A binder for this site on the YCII-related domain-containing protein from Chloroflexota has to cover exposed leucines while accommodating the charged and polar groups around them. The surface runs from a helix across strands to a loop that offers both side chains and backbone for hydrogen bonding. All structures and binding effects described here were computed, and none was measured.

Target sequence: MDIKAFLDRVPTPSSADMASRRQFARRYTLVFLRKGLASRDDETRNERLQLEHLQHLTKLQLVGKLLLNGPTLVDHDILGVSVYAAELEEARAMAEADPKVRAGYLTVEAIPWMAVPSDTNSG

Starting minibinder: SLEEFARRQAERLARELARYFSNASVAAIRMLEGVAFIKIRYTTSRGKEKILVFSYDEDGELVNIDRVK

The 69-residue binder met this surface mainly with its four strands. Each round mutated the working design, the best binder up to that point, and was judged against it.

Round 1 introduced E33N/T44Y/K50R/D66I, and the modelled interaction got far weaker. No reliable binding pose emerged. Isoleucine could not make the hydrogen bonds from D66, on strand 4, to target Q50 and H53, and the changes at 44 and 50 altered partners of target D75. Any of these may have contributed.

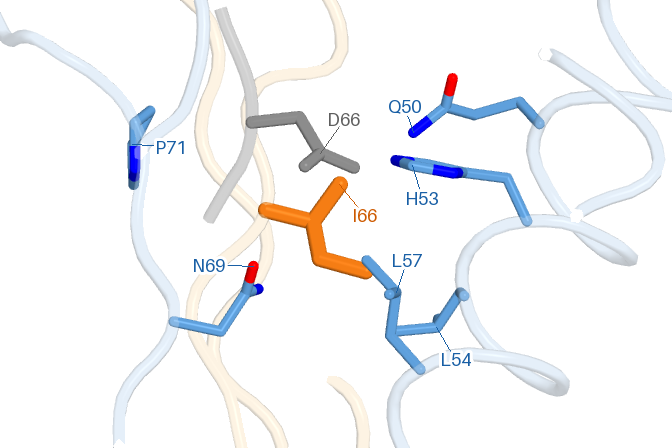
D66I beside target Q50 and H53, with the old side chain gray, the new one orange and target residues blue. These views use one predicted model apiece and draw its polar contacts as dashes; a bond that most other predictions lack is treated as absent in the text.

In round 2, F21M/R46L/K50R/R67L was predicted to be strongly deleterious. The binder could not be placed with confidence. R67, on strand 4, had hydrogen-bonded to target T72 and to the backbone of that loop, which a leucine side chain cannot do, although this loss was not tested alone.

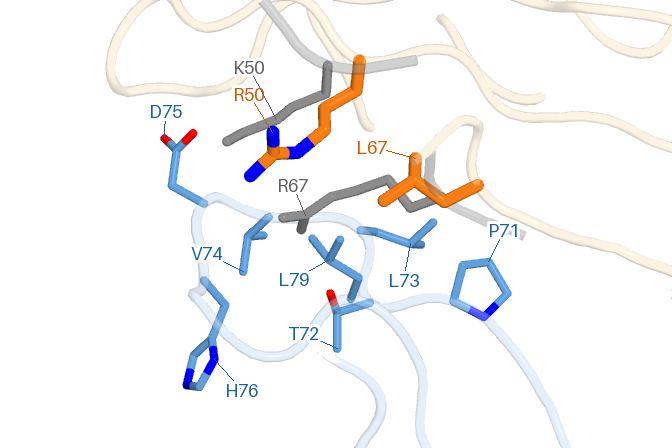
R67L and K50R near target T72, V74, D75 and H76.

Round 3 made the single mutation K69Y, which the calculation disfavored. The binder's terminal lysine had grazed target L79, and tyrosine only brushed L79 and K35 of the target. Such faint contacts did not explain the decline.

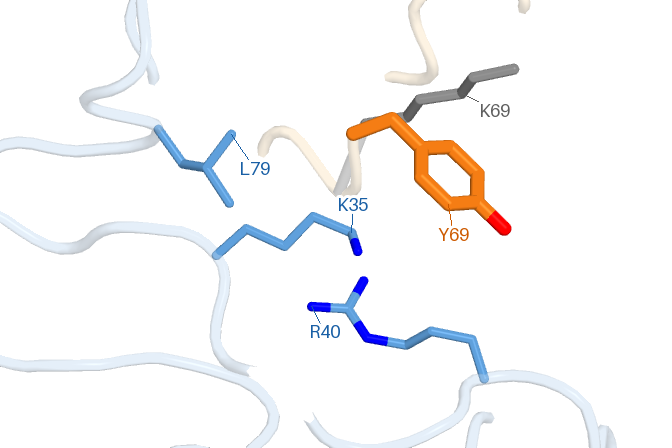
K69Y with target K35, R40 and L79.

N64I, in round 4, was predicted to be very harmful and left no credible pose. On strand 4, the asparagine had rested against target L54 while hydrogen-bonding to target N69. Isoleucine has no polar group and branches close to the backbone, so either the missing bond or a poor fit could have been responsible.

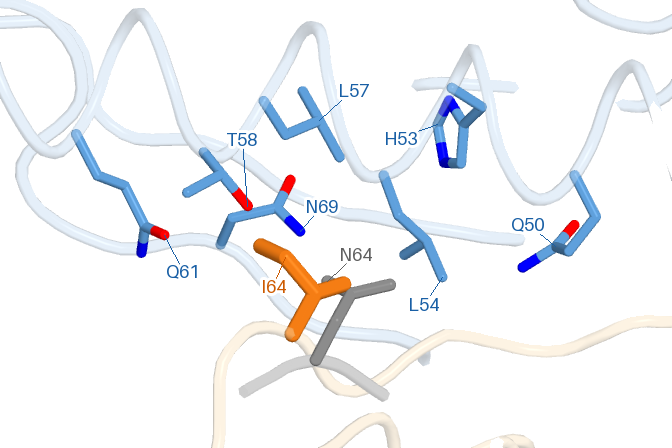
N64I among target H53, L54, L57 and N69.

With F21D/L32Y/K50Y/V63L in round 5, the modelled interaction weakened sharply. L32 and V63 had touched target L51 and L54 respectively, and K50 had formed a salt bridge with target D75. The variant gave no trustworthy complex from which to tell the effects apart.

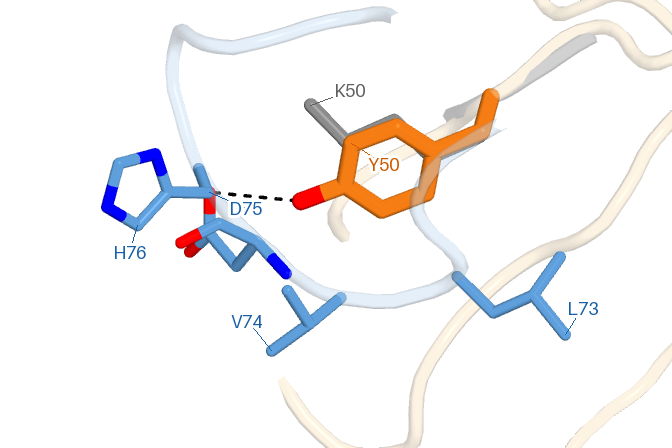
K50Y beside target L73, V74, D75 and H76.

Round 6 tried E33R/F37W/L52I/I65T, a set heavily disfavored by the calculation. Its placement on the target was uncertain. F37, on strand 2, had lain across target Q50, L51 and L54, while L52 and I65 covered target P71. A larger ring and reshaped aliphatic side chains may have spoiled that fit.

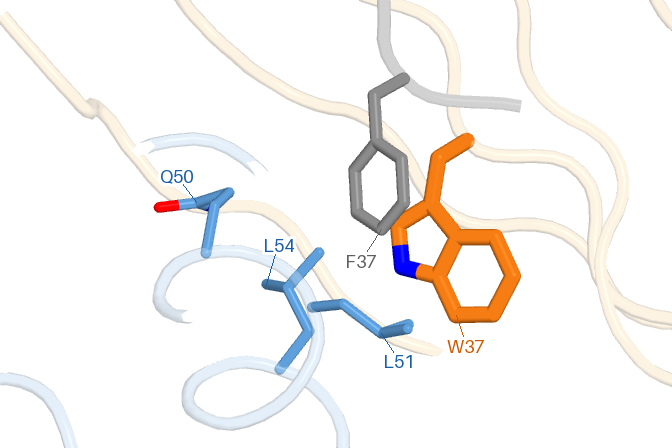
F37W with target Q50, L51 and L54.

K50I, in round 7, was predicted to be beneficial and entered the working design. This strand 3 position gave up its salt bridge to target D75 for light contact with target L73, V74 and D75. Binder R67 gained contact with target P71 but lost its bond to the T72 backbone. The salt bridge was evidently dispensable, and isoleucine may have helped by suiting both the strand and the nonpolar part of the target loop.

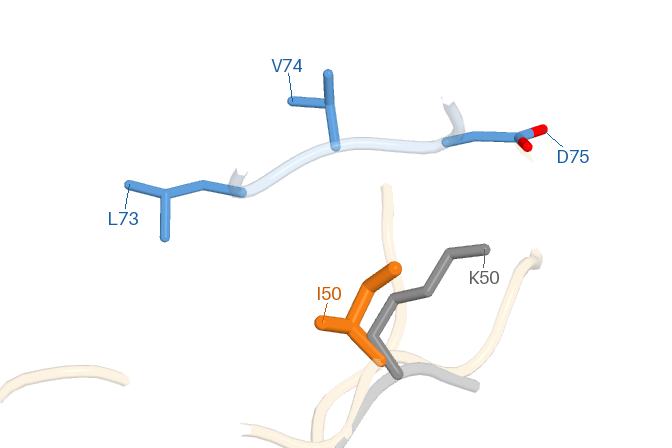
K50I next to target L73, V74 and D75.

Round 8 combined K48E/I50T/V53T/D66S, and the modelled interaction became much weaker. No dependable pose was found. K48E put a negative charge at a position touching target D75, while V53T and D66S changed two partners of target Q50. Charge repulsion and serine's shorter reach were both plausible causes.

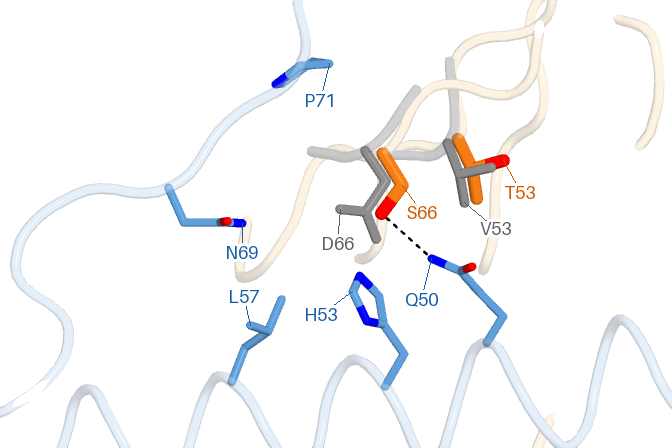
D66S and V53T near target Q50 and H53.

In round 9, the calculation favored F21W/M31I/V63L/K69D, and all four were carried forward. F21, in a loop, had only skimmed target L73, whereas tryptophan settled against target V74. L63 kept the contact with target L54, I31 made no lasting contact, and D69 lay loosely near target K35 and R40, whose positive charges should suit it. Binder N64 regained its bond to target N69, and R67 let go of target P71. No single mutation could be credited.

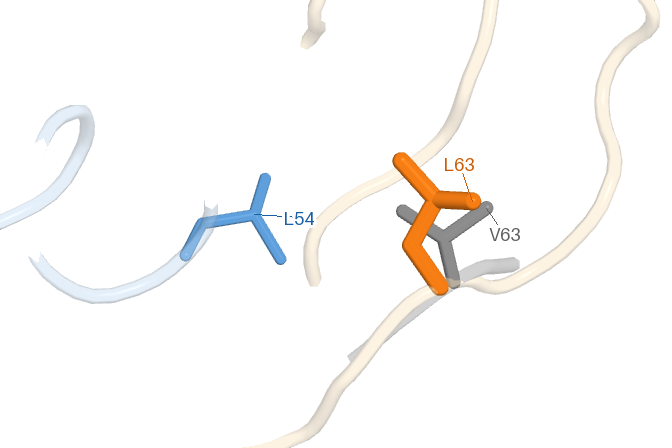
V63L beside target L54.

Round 10 brought L32I/K48R/L52N/D66N, predicted to be highly deleterious. R48 of the binder gained a salt bridge to target D75, but I32 lost target L51, N52 largely withdrew from target P71 and L73, and N66 bonded to target Q50 without H53. The lost nonpolar cover and hydrogen bond probably outweighed the new ion pair.

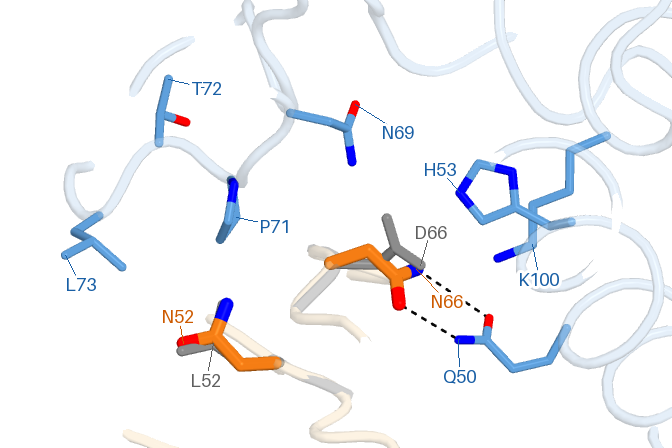
D66N and L52N with target Q50, H53, P71 and L73.

E3R, in round 11, was predicted to be neutral and was not kept. Neither side chain at this position in the binder's helix held any contact with the target, consistent with the charge reversal making little difference.

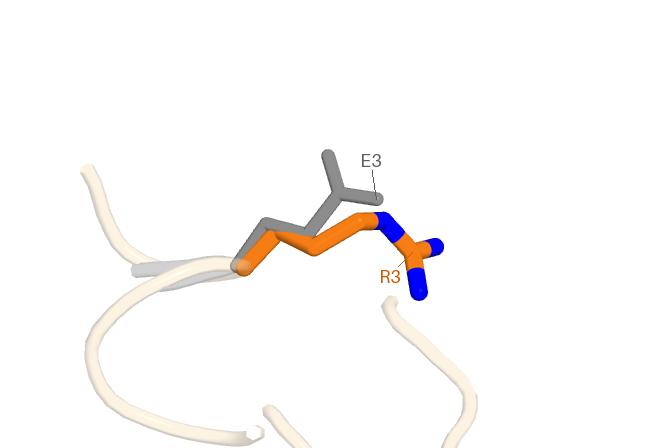
E3R, with no target residue close enough to be drawn.

The calculation strongly disfavored F37E/Y42N/L63V/D69S in round 12. Glutamate at 37 still touched target Q50 but no longer covered L51 and L54, and N42 lost the tyrosine's hydrogen bond to the backbone of target L73. V63 still reached target L54, while S69 only grazed target L79. Replacing both aromatic residues of strand 2 was the likeliest cost.

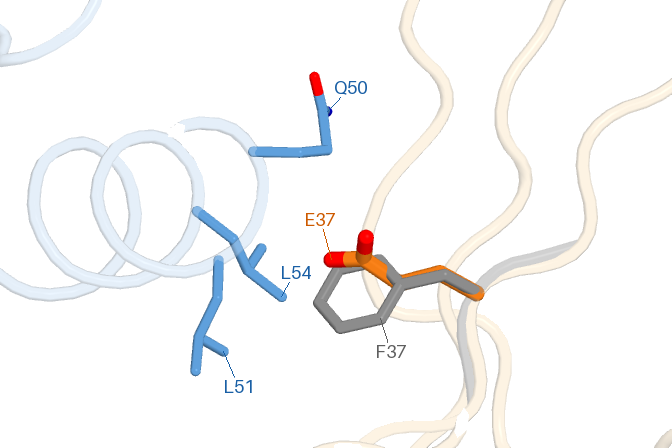
F37E beside target Q50, L51 and L54.

Round 13 tested W21L/E33Y/I65W/V68D, which was predicted to do great harm. The model failed to settle on a convincing pose. The set removed the tryptophan against target V74 and a salt bridge that E33 had by then formed with target R48. It also put a bulky ring where I65 met target P71, possibly crowding it.

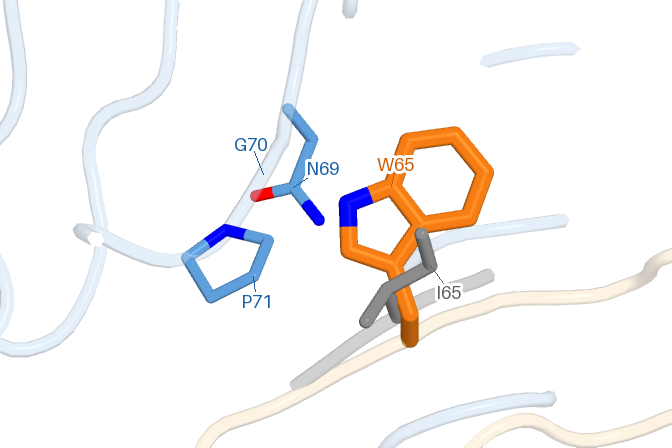
I65W near target N69, G70 and P71.

R30Q/Y42R/R67M/V68F, in round 14, made the modelled interaction far weaker. Q30 replaced a salt bridge to target E47 with a hydrogen bond, and R42 lost the bond to target L73. M67 lay against target P71 and L79 but gave up arginine's bonds to T72, V74 and H76. F68 touched target N46 in place of a backbone bond to target R40. The added nonpolar contact apparently could not repay these polar losses.

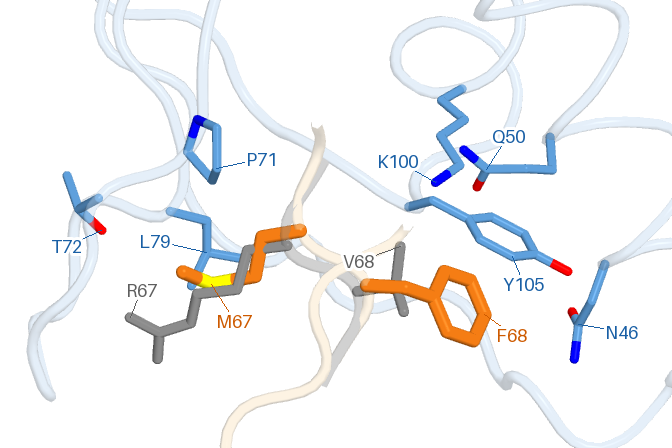
R67M and V68F with target N46, P71, T72 and L79.

In round 15, R30S/L52R/L63V/D66E was predicted to be severely deleterious. E66 kept the bonds to target Q50 and H53 and added a salt bridge to target K100, and R52 bonded to the backbone of target L73. However, R52 left target P71, S30 lost the salt bridge to target E47, and binder N64 lost its bond to target N69. Those losses may have dominated.

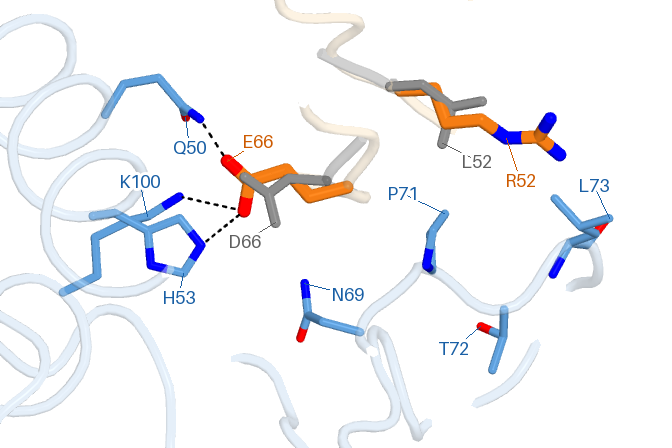
D66E and L52R with target Q50, H53, P71, L73 and K100.

Round 16 made E61F, which was predicted to be harmless but no improvement, so the working design stayed as it was. This loop position had no persistent target contact before or after, although binder D69 picked up a backbone hydrogen bond to target K35.

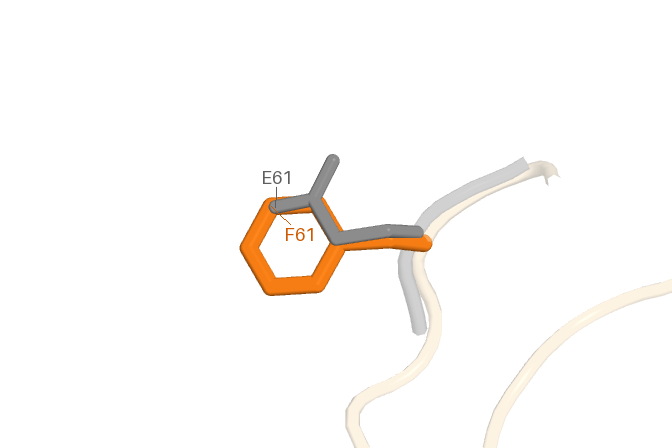
E61F, with no target residue near enough to be shown.

With R30N/E33D/R46K/N64D in round 17, the modelled interaction got weaker. N30 and D33 lost the salt bridges to target E47 and R48 respectively, and D64 stayed against target L54 without bonding to N69. K46, like the arginine, hardly reached target D75. A new salt bridge from binder D66 to target K100 seemingly did not compensate.

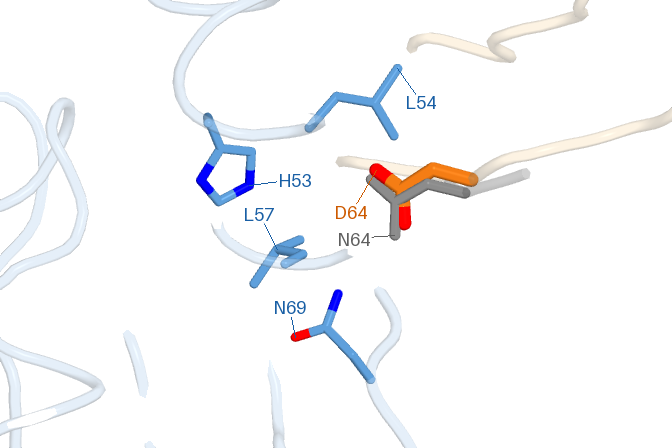
N64D among target H53, L54, L57 and N69.

R7E/Y20R/R46S/E61F, in round 18, was predicted to be helpful and was adopted. In the loop between strands 2 and 3, serine hydrogen-bonded to target D75, which arginine had only brushed. The other three positions held no target contact, and the D69 bond to target K35 seen with E61F alone reappeared. The serine was the most direct explanation, but it was not isolated, and the helix mutations may have acted indirectly.

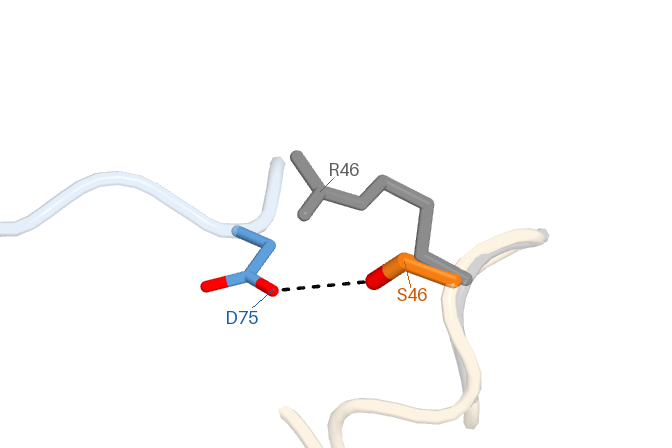
R46S beside target D75.

That design was the best overall. It carried R7E/Y20R/F21W/M31I/R46S/K50I/E61F/V63L/K69D, had a confidently modelled interface and was predicted to bind far better than the start.

Final sequence: SLEEFAERQAERLARELARRWSNASVAAIRILEGVAFIKIRYTTSSGKEIILVFSYDEDGFLLNIDRVD

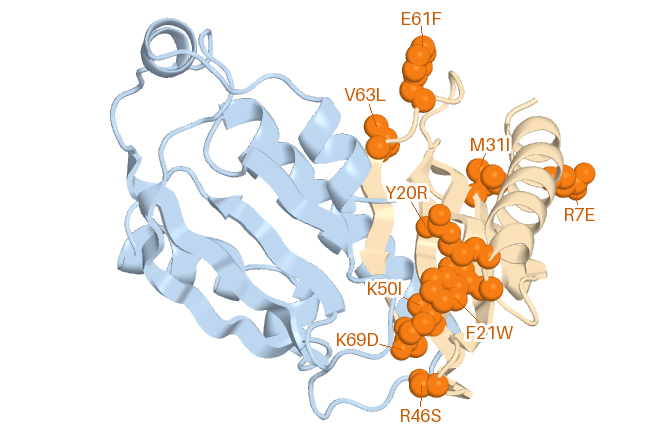
The final complex, with the target pale blue, the binder pale orange and side chains that differ from the start as orange spheres.

The predictions favored nonpolar cover over the target's hydrophobic patches: binder L32, V35, F37 and L63 on target L51 and L54, binder L52 and I65 on target P71, and binder W21 near target V74. Around these they favored well-placed polar groups, with binder N64 facing target N69, D66 facing target Q50 and H53, and Y42 and R67 bonding to the backbone of the target loop. Binder R30 and E33 supplied opposite charges to target E47 and R48. Near target D75, the preferred design had isoleucine at 50 and a small hydrogen-bond donor at 46.

The calculation disfavored isoleucine at 64 and tyrosine at 69 as single mutations. It also disfavored sets that made 37 or 52 polar, shortened 30, or replaced D66 or R67, though these positions were only changed in combination. Extra salt bridges did not rescue any design that had given up established contacts.